# Design review: a minibinder for mitomycin resistance protein McrB

The target is the bacterial mitomycin resistance protein McrB, or possibly one domain of it.

Target sequence: MKQQLSDLKNVGKATLQDLHVLGITRVQQLRQQNPDYLYQKLQKVTGSKQDPCVWDVFAAIIHQAQTGQALPWWHFSKLRKNLKSGDRTMLPDLLKECTGPQP

Starting binder sequence: QSDKEIDEIFDNLKDNYKEQLKNLPYYAVKVSYLERSFARRKMAAKEGYSIDEALKEAFEIFIDLLQ

All structures and outcomes described here are computational predictions, and none comes from an experiment.

## 1. Tyr33 to Leu

Binder Tyr33, in helix 2, lies against target Lys49, Gln50 and Asp51 and hydrogen-bonds to the Asp51 backbone. With Leu there, the candidate is predicted to bind worse, so the starting design remains the incumbent. Leu only grazes those residues, probably because it is shorter and has no polar tip.

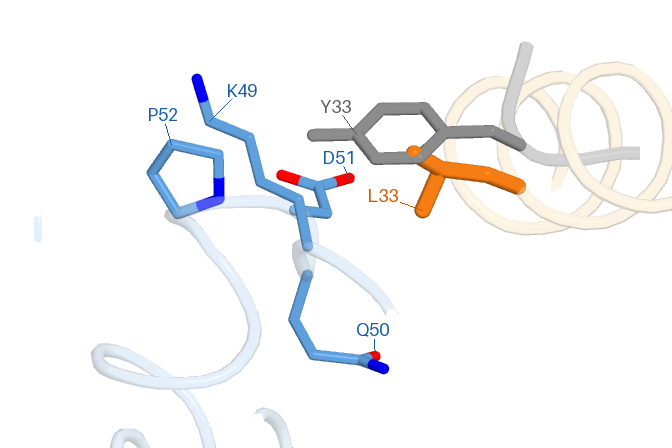
Tyr33 to Leu near target Lys49, Gln50, Asp51 and Pro52, with the old side chain gray, the new one orange and target residues blue. In every panel, a dashed line is a polar contact in that particular model; some don't hold up in repeat predictions, and the text doesn't count them.

## 2. Arg41 to Ser, Glu53 to Tyr

Binder Arg41, in helix 2, forms a salt bridge with target Asp51 and rests on Cys53, while binder Glu53, in helix 3, brushes target Lys81. The candidate ranks far below the incumbent. It has no reliable docked position. Losing the Arg41 charge pair is a plausible cause, though neither mutation is tested alone.

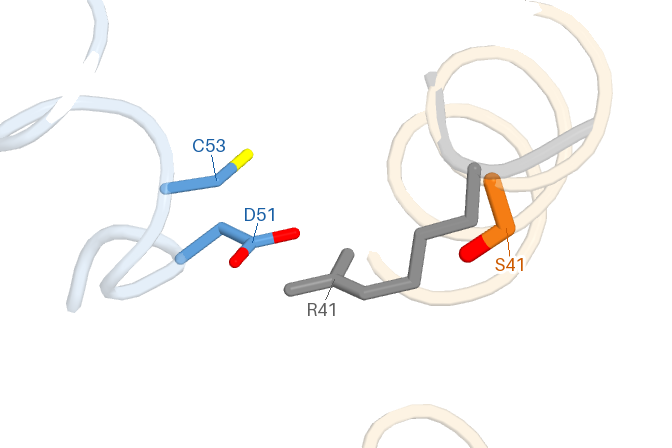
Arg41 to Ser near target Asp51 and Cys53, with the candidate overlaid on the incumbent's pose.

## 3. Glu53 to Ile, Glu57 to Met

Both binder glutamates face target Lys81 from helix 3, Glu57 forming a salt bridge and Glu53 making marginal contact. Replacing them is predicted to impair binding severely. The binder's placement becomes uncertain, perhaps because hydrophobic side chains offer the lysine no countercharge.

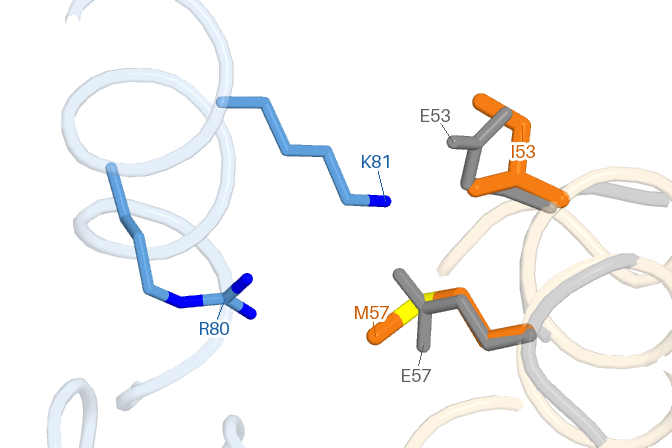
Glu53 to Ile and Glu57 to Met near target Arg80 and Lys81, overlaid on the incumbent's pose.

## 4. Tyr33 to Lys

Lys replaces the binder tyrosine that lies along target Lys49 to Asp51 and bonds to the Asp51 backbone. This candidate comes out ahead in the prediction and becomes the incumbent. Lys33 hydrogen-bonds to target Ser48 and the Lys49 backbone. Elsewhere, binder Arg40 gains contact with target Trp73, and binder Ile61 with target Asp51. A long, flexible hydrogen-bond donor seems to suit the oxygens of this target loop better than Tyr or Leu does.

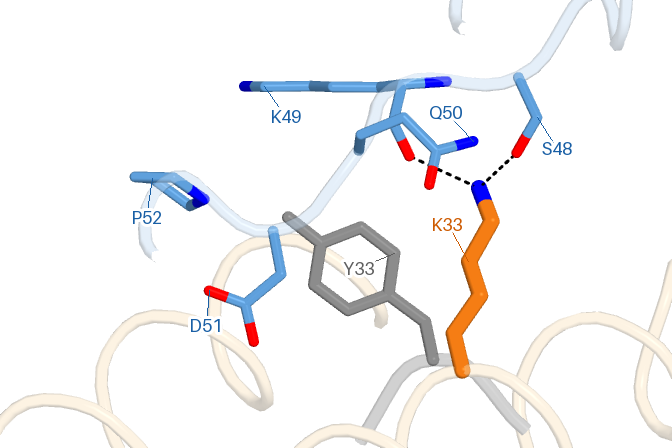
Tyr33 to Lys beside target residues Ser48 through Pro52.

## 5. Arg36 to Gln, Arg40 to Glu, Glu57 to Asp

In binder helix 2, Arg36 forms a salt bridge with target Asp18, and Arg40 hydrogen-bonds to target Thr15 while touching Cys53 and Trp73. Binder Glu57 now only skims target Trp73 and Lys81. The combination is predicted to be highly damaging. No dependable complex emerges. Removing two positive charges and adding a negative one near target Asp18 may be responsible, but the individual effects cannot be separated.

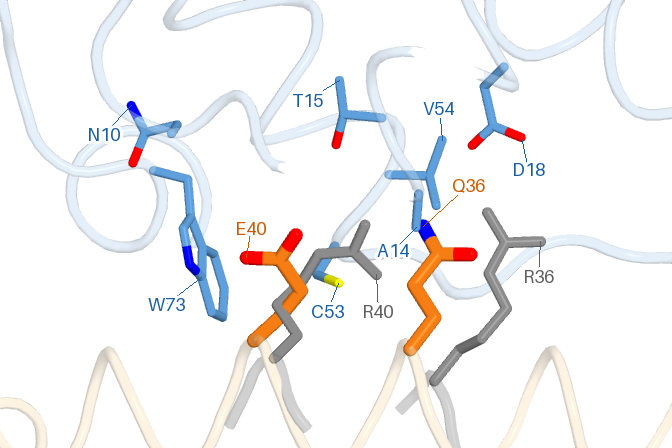
Arg40 to Glu and Arg36 to Gln, with target residues including Thr15, Asp18, Cys53 and Trp73.

## 6. Arg40 to Tyr, Tyr49 to Ser

Binder Arg40 contacts target Thr15, Cys53 and Trp73, and Tyr49, in a binder loop, leans on target Trp74. The prediction puts this candidate far behind. Tyr40 meets target Asp51, Cys53, Val57 and Trp73, and binder Met43 reaches Trp73, but Ser49 makes no lasting contact. Binder Ala44 leaves both target tryptophans, and binder Arg41 leaves Cys53. The new packing apparently cannot make up for these losses, particularly around Trp74.

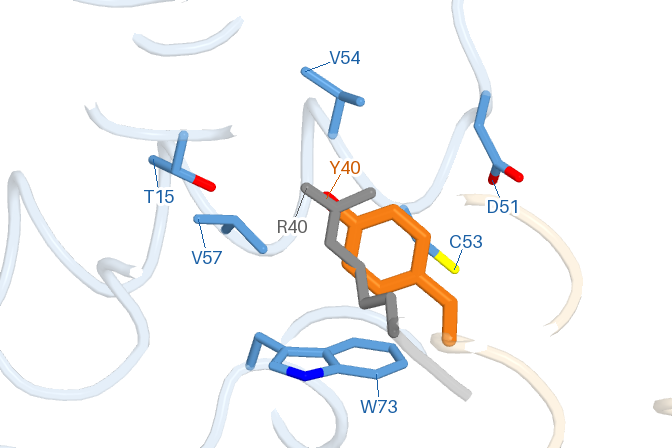
Arg40 to Tyr among target Thr15, Asp51, Cys53, Val54, Val57 and Trp73.

## 7. Tyr26 to Asn, Ser37 to Ala

Tyr26, in a binder loop, has no persistent target contact, whereas Ser37, in helix 2, hydrogen-bonds to target Asp51. Together the mutations are predicted to improve binding, and both are carried forward. Asn26 stays off the target, Ala37 scarcely reaches Asp51, and binder Lys33 loses its bond to the target Lys49 backbone. These contacts do not explain the gain, though they suggest that the Ser37 hydrogen bond is dispensable.

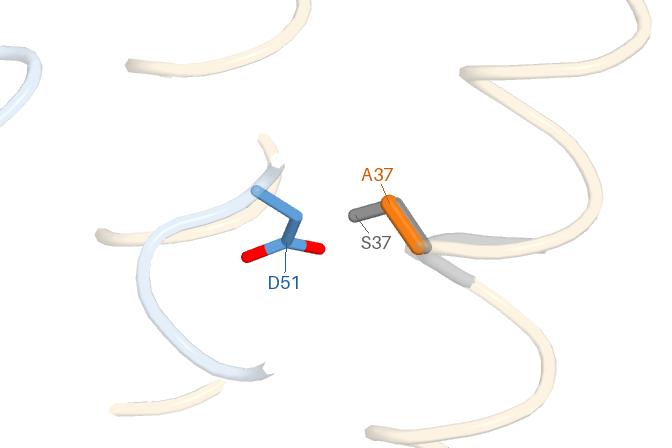
Ser37 to Ala beside target Asp51, with the previous binder overlaid on the new pose.

## 8. Arg41 to Pro, Glu60 to Asp

Binder Arg41 pairs with target Asp51 and touches Cys53, while Glu60, in binder helix 3, has no regular partner on the target. This candidate is predicted to bind much worse. Its binding mode is unresolved. Proline cannot form the salt bridge and tends to break helices, making it the likelier culprit.

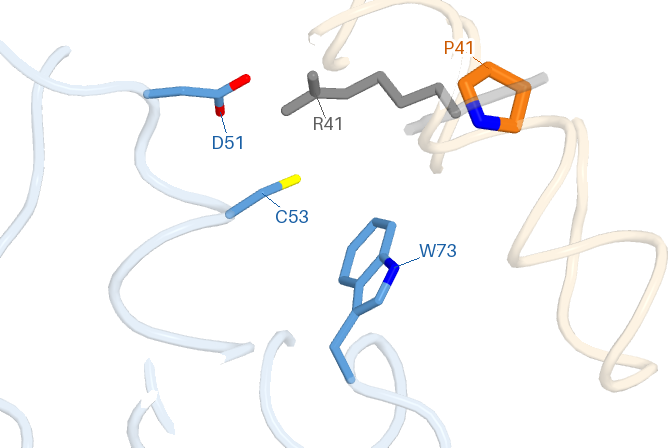
Arg41 to Pro near target Asp51, Cys53 and Trp73, overlaid on the incumbent's pose.

## 9. Glu47 to Lys, Gln67 to Met

Glu47, in binder helix 2, sits against target Trp74, and the binder's terminal Gln67 makes no sustained contact. The pair ranks much lower than the incumbent. Lys47 still touches Trp74 and Met67 remains free, so the contacts leave the drop unexplained. Charge reversal near target Lys9 is one possible cause.

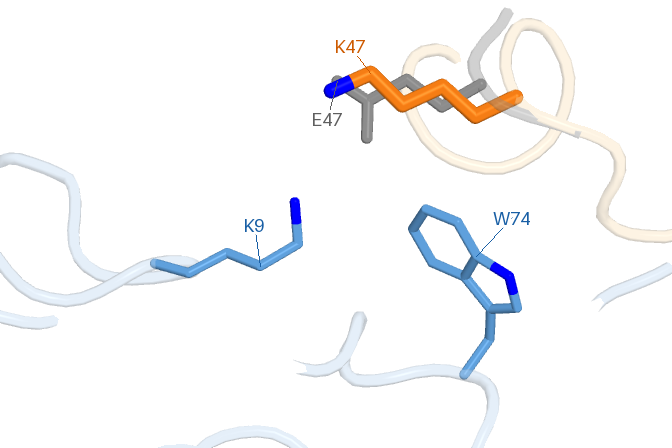
Glu47 to Lys with target Lys9 and Trp74.

## 10. Lys33 to Thr, Arg41 to Lys

Binder Lys33 hydrogen-bonds to target Ser48, and binder Arg41 engages target Asp51 and Cys53. The mutations are predicted to impair binding greatly. The candidate cannot be placed with confidence. Thr may be too short to reach Ser48, and Lys, although positive, lacks the flat, multi-donor group with which arginine can grip a carboxylate.

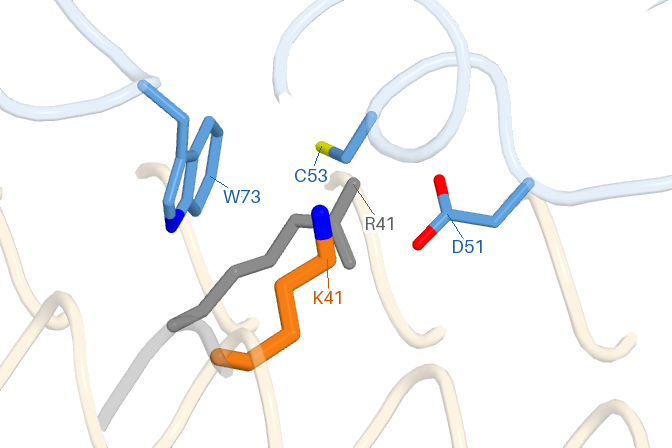
Arg41 to Lys with target Asp51, Cys53 and Trp73.

## 11. Ala28 to Pro, Val29 to Met, Arg40 to Glu

Ala28 and Val29, early in binder helix 2, have no stable target contacts. In the incumbent, Arg40 forms a salt bridge with target Asp51 and touches Cys53. This set is predicted to be advantageous and gives the new incumbent. Pro28 and Met29 stay off the interface, and Glu40 keeps the Cys53 contact. Binder Lys33 regains its bond to the target Lys49 backbone, and binder Arg41 adds target Trp73.

Proline may suit the start of the helix, and Glu40 may steady neighboring Arg41, but neither effect is isolated. Arg40 to Glu also appears in candidate 5, so that loss probably reflects its companion mutations or the different background.

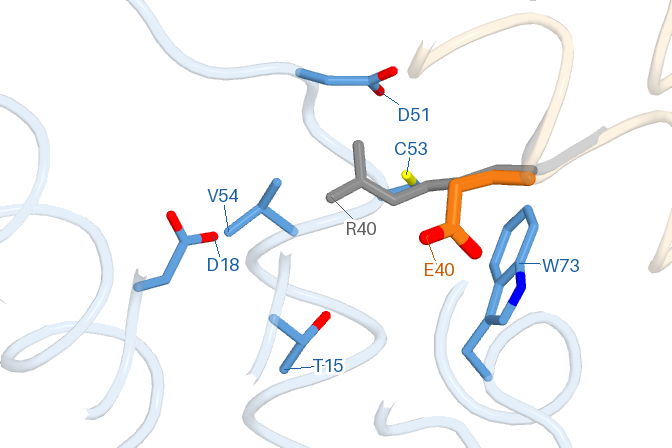
Arg40 to Glu among target Thr15, Asp18, Asp51, Cys53, Val54 and Trp73.

## 12. Lys33 to Met, Tyr49 to Trp

Binder Lys33 bonds to target Ser48 and the Lys49 backbone, and binder Tyr49 now lies against target Trp73 and Trp74. The candidate comes out far behind in the prediction. Trp49 retains both tryptophans, but Met33 hardly reaches target Lys49. Binder Arg36 loses target Ala14 and Asp18, and binder Arg41 loses Cys53. Binder Glu57 gains bonds to target Ser77 and Arg80 but approaches the like-charged Asp56. Methionine's inability to donate hydrogen bonds, a shift caused by the larger ring, or both could account for this.

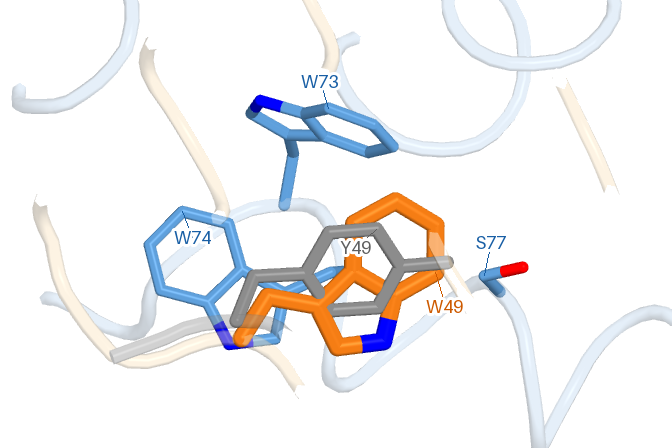
Tyr49 to Trp beside target Trp73, Trp74 and Ser77.

## 13. Glu40 to Ser, Tyr49 to Met, Ile61 to Arg

On the binder, Glu40 touches target Cys53, Tyr49 covers target Trp73 and Trp74, and Ile61, in helix 3, meets target Asp51. The result ranks lower. Ser40 makes only glancing contacts, Met49 keeps just Trp74, and Arg61 lies against target Asp51 and Pro52 without a salt bridge. Binder Arg36 loses target Ala14, binder Glu47 loses Trp74, and binder Asp64 loses its salt bridge to target Lys49. Thinner contact at several sites is the likely cost.

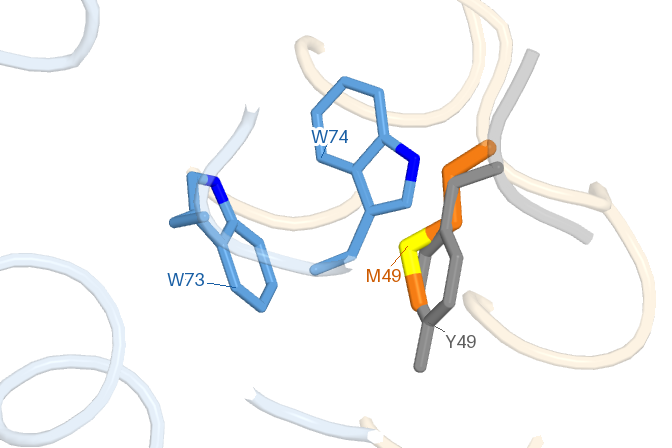
Tyr49 to Met beside target Trp73 and Trp74.

## 14. Ala44 to Ser, Tyr49 to Glu, Glu53 to Asp

Binder Ala44, in helix 2, and Tyr49 both nestle against target Trp73 and Trp74, while binder Glu53 now forms a salt bridge with target Lys81. Predicted binding is far worse. No trustworthy arrangement of the chains is found. Polar side chains probably match the tryptophan rings poorly, and the shorter Asp may fall short of Lys81.

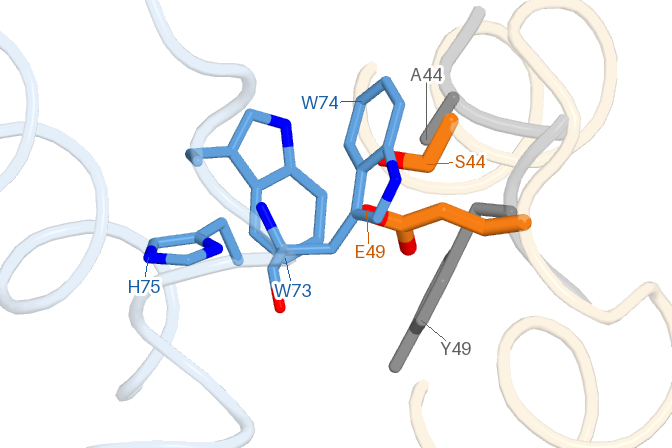
Tyr49 to Glu and Ala44 to Ser near target Trp73, Trp74 and His75, overlaid on the incumbent's pose.

## 15. Glu40 to Trp, Glu57 to Tyr, Asp64 to Tyr

Of these binder acids, Glu40 contacts target Cys53, Glu57 grazes target Trp73 and Lys81, and Asp64, in helix 3, pairs with target Lys49. The aromatic replacements rank far lower. The modelled complex is too uncertain to give contacts. Crowding at position 40 and the loss of the Asp64 charge pair are both plausible reasons.

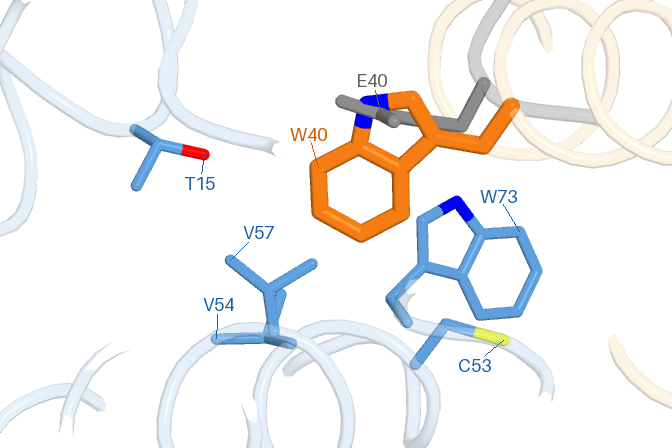
Glu40 to Trp among target Thr15, Cys53, Val54, Val57 and Trp73.

## 16. Lys33 to Tyr, Ala44 to Met

Binder Lys33 donates hydrogen bonds to target Ser48 and the Lys49 backbone, and binder Ala44 fits against target Trp73 and Trp74. The changes are predicted to be very damaging. Tyr33 lies along target Lys49 to Asp51 without those bonds, and Met44 still touches both tryptophans.

Binder Arg36, Glu40 and Glu47 gain contacts with target Thr15, Trp73 and Lys9, respectively, while binder Arg41, Ile61 and Asp64 lose theirs with target Trp73, Asp51 and Lys49. Reversing the mutation from candidate 4 probably costs something, and the bulkier Met44 may also displace the binder.

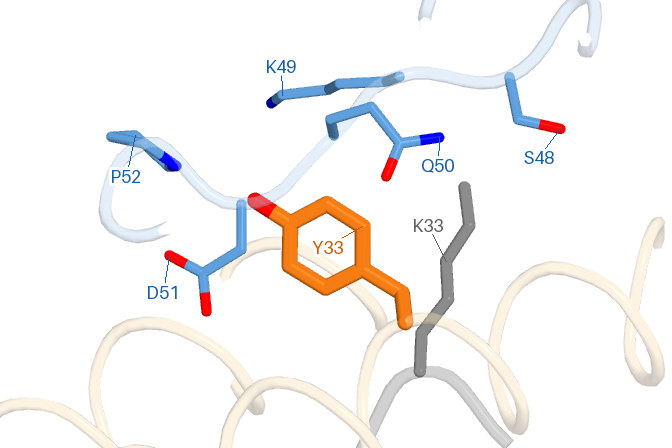
Lys33 to Tyr beside target residues Ser48 through Pro52.

## 17. Glu40 to Met

Binder Glu40 rests against target Cys53. With Met in its place, the candidate is predicted to bind worse, and the incumbent stands. Met40 touches target Cys53 and Trp73, and binder Arg36 gains a hydrogen bond to target Thr15, but binder Arg41 loses Trp73. Met may compete with Arg41 for that surface, or lack a charge that helps orient it.

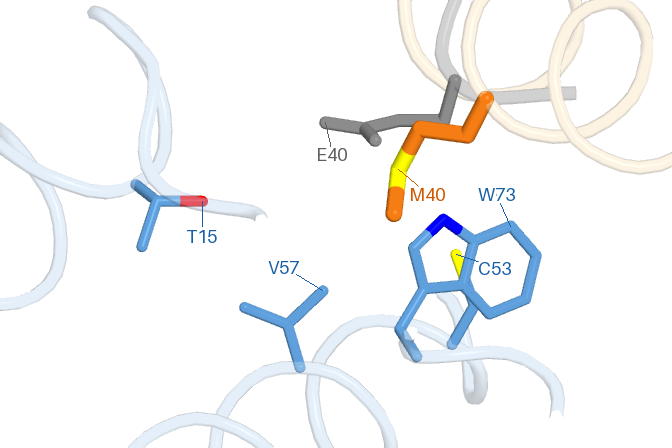
Glu40 to Met with target Thr15, Cys53, Val57 and Trp73.

## The final design

Candidate 11 is the best overall and ranks far higher than the starting binder. It carries Tyr26 to Asn, Ala28 to Pro, Val29 to Met, Tyr33 to Lys, Ser37 to Ala and Arg40 to Glu, and its interface is predicted with confidence.

Final binder sequence: QSDKEIDEIFDNLKDNYKEQLKNLPNYPMKVSKLERAFAERKMAAKEGYSIDEALKEAFEIFIDLLQ

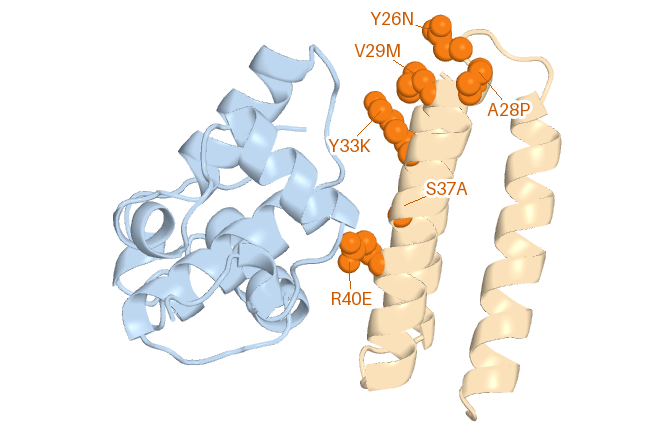
The final complex, with the target pale blue, the binder pale orange and side chains that differ from the start as orange spheres.

## What this target wants from a binder

The predictions favor an interface carried mainly by binder helix 2. Position 33 does best with a long hydrogen-bond donor reaching target Ser48 and the Lys49 backbone, and Lys there is the only gain traced to a single mutation. Binder Arg41 pairs with target Asp51 while lying against Cys53 and Trp73, and binder Arg36 pairs with target Asp18. At position 40, beside target Cys53, Glu outranks Met in a direct comparison.

Against target Trp73 and Trp74, the favored binder has a small Ala44 and an aromatic Tyr49, with Glu47 alongside Trp74. On binder helix 3, acidic Glu53 and Asp64 meet target Lys81 and Lys49, respectively, and Ile61 rests on target Asp51.

The predictions disfavor Leu at binder position 33. Combined mutations, which are less conclusive, also argue against replacing Arg41 or Tyr49, making position 44 polar or bulky, placing aromatics at 40, reversing the charge at 47, or removing the target-facing acids of helix 3. Added contacts are a poor guide on their own, since several candidates gain new ones, lose established ones and rank lower.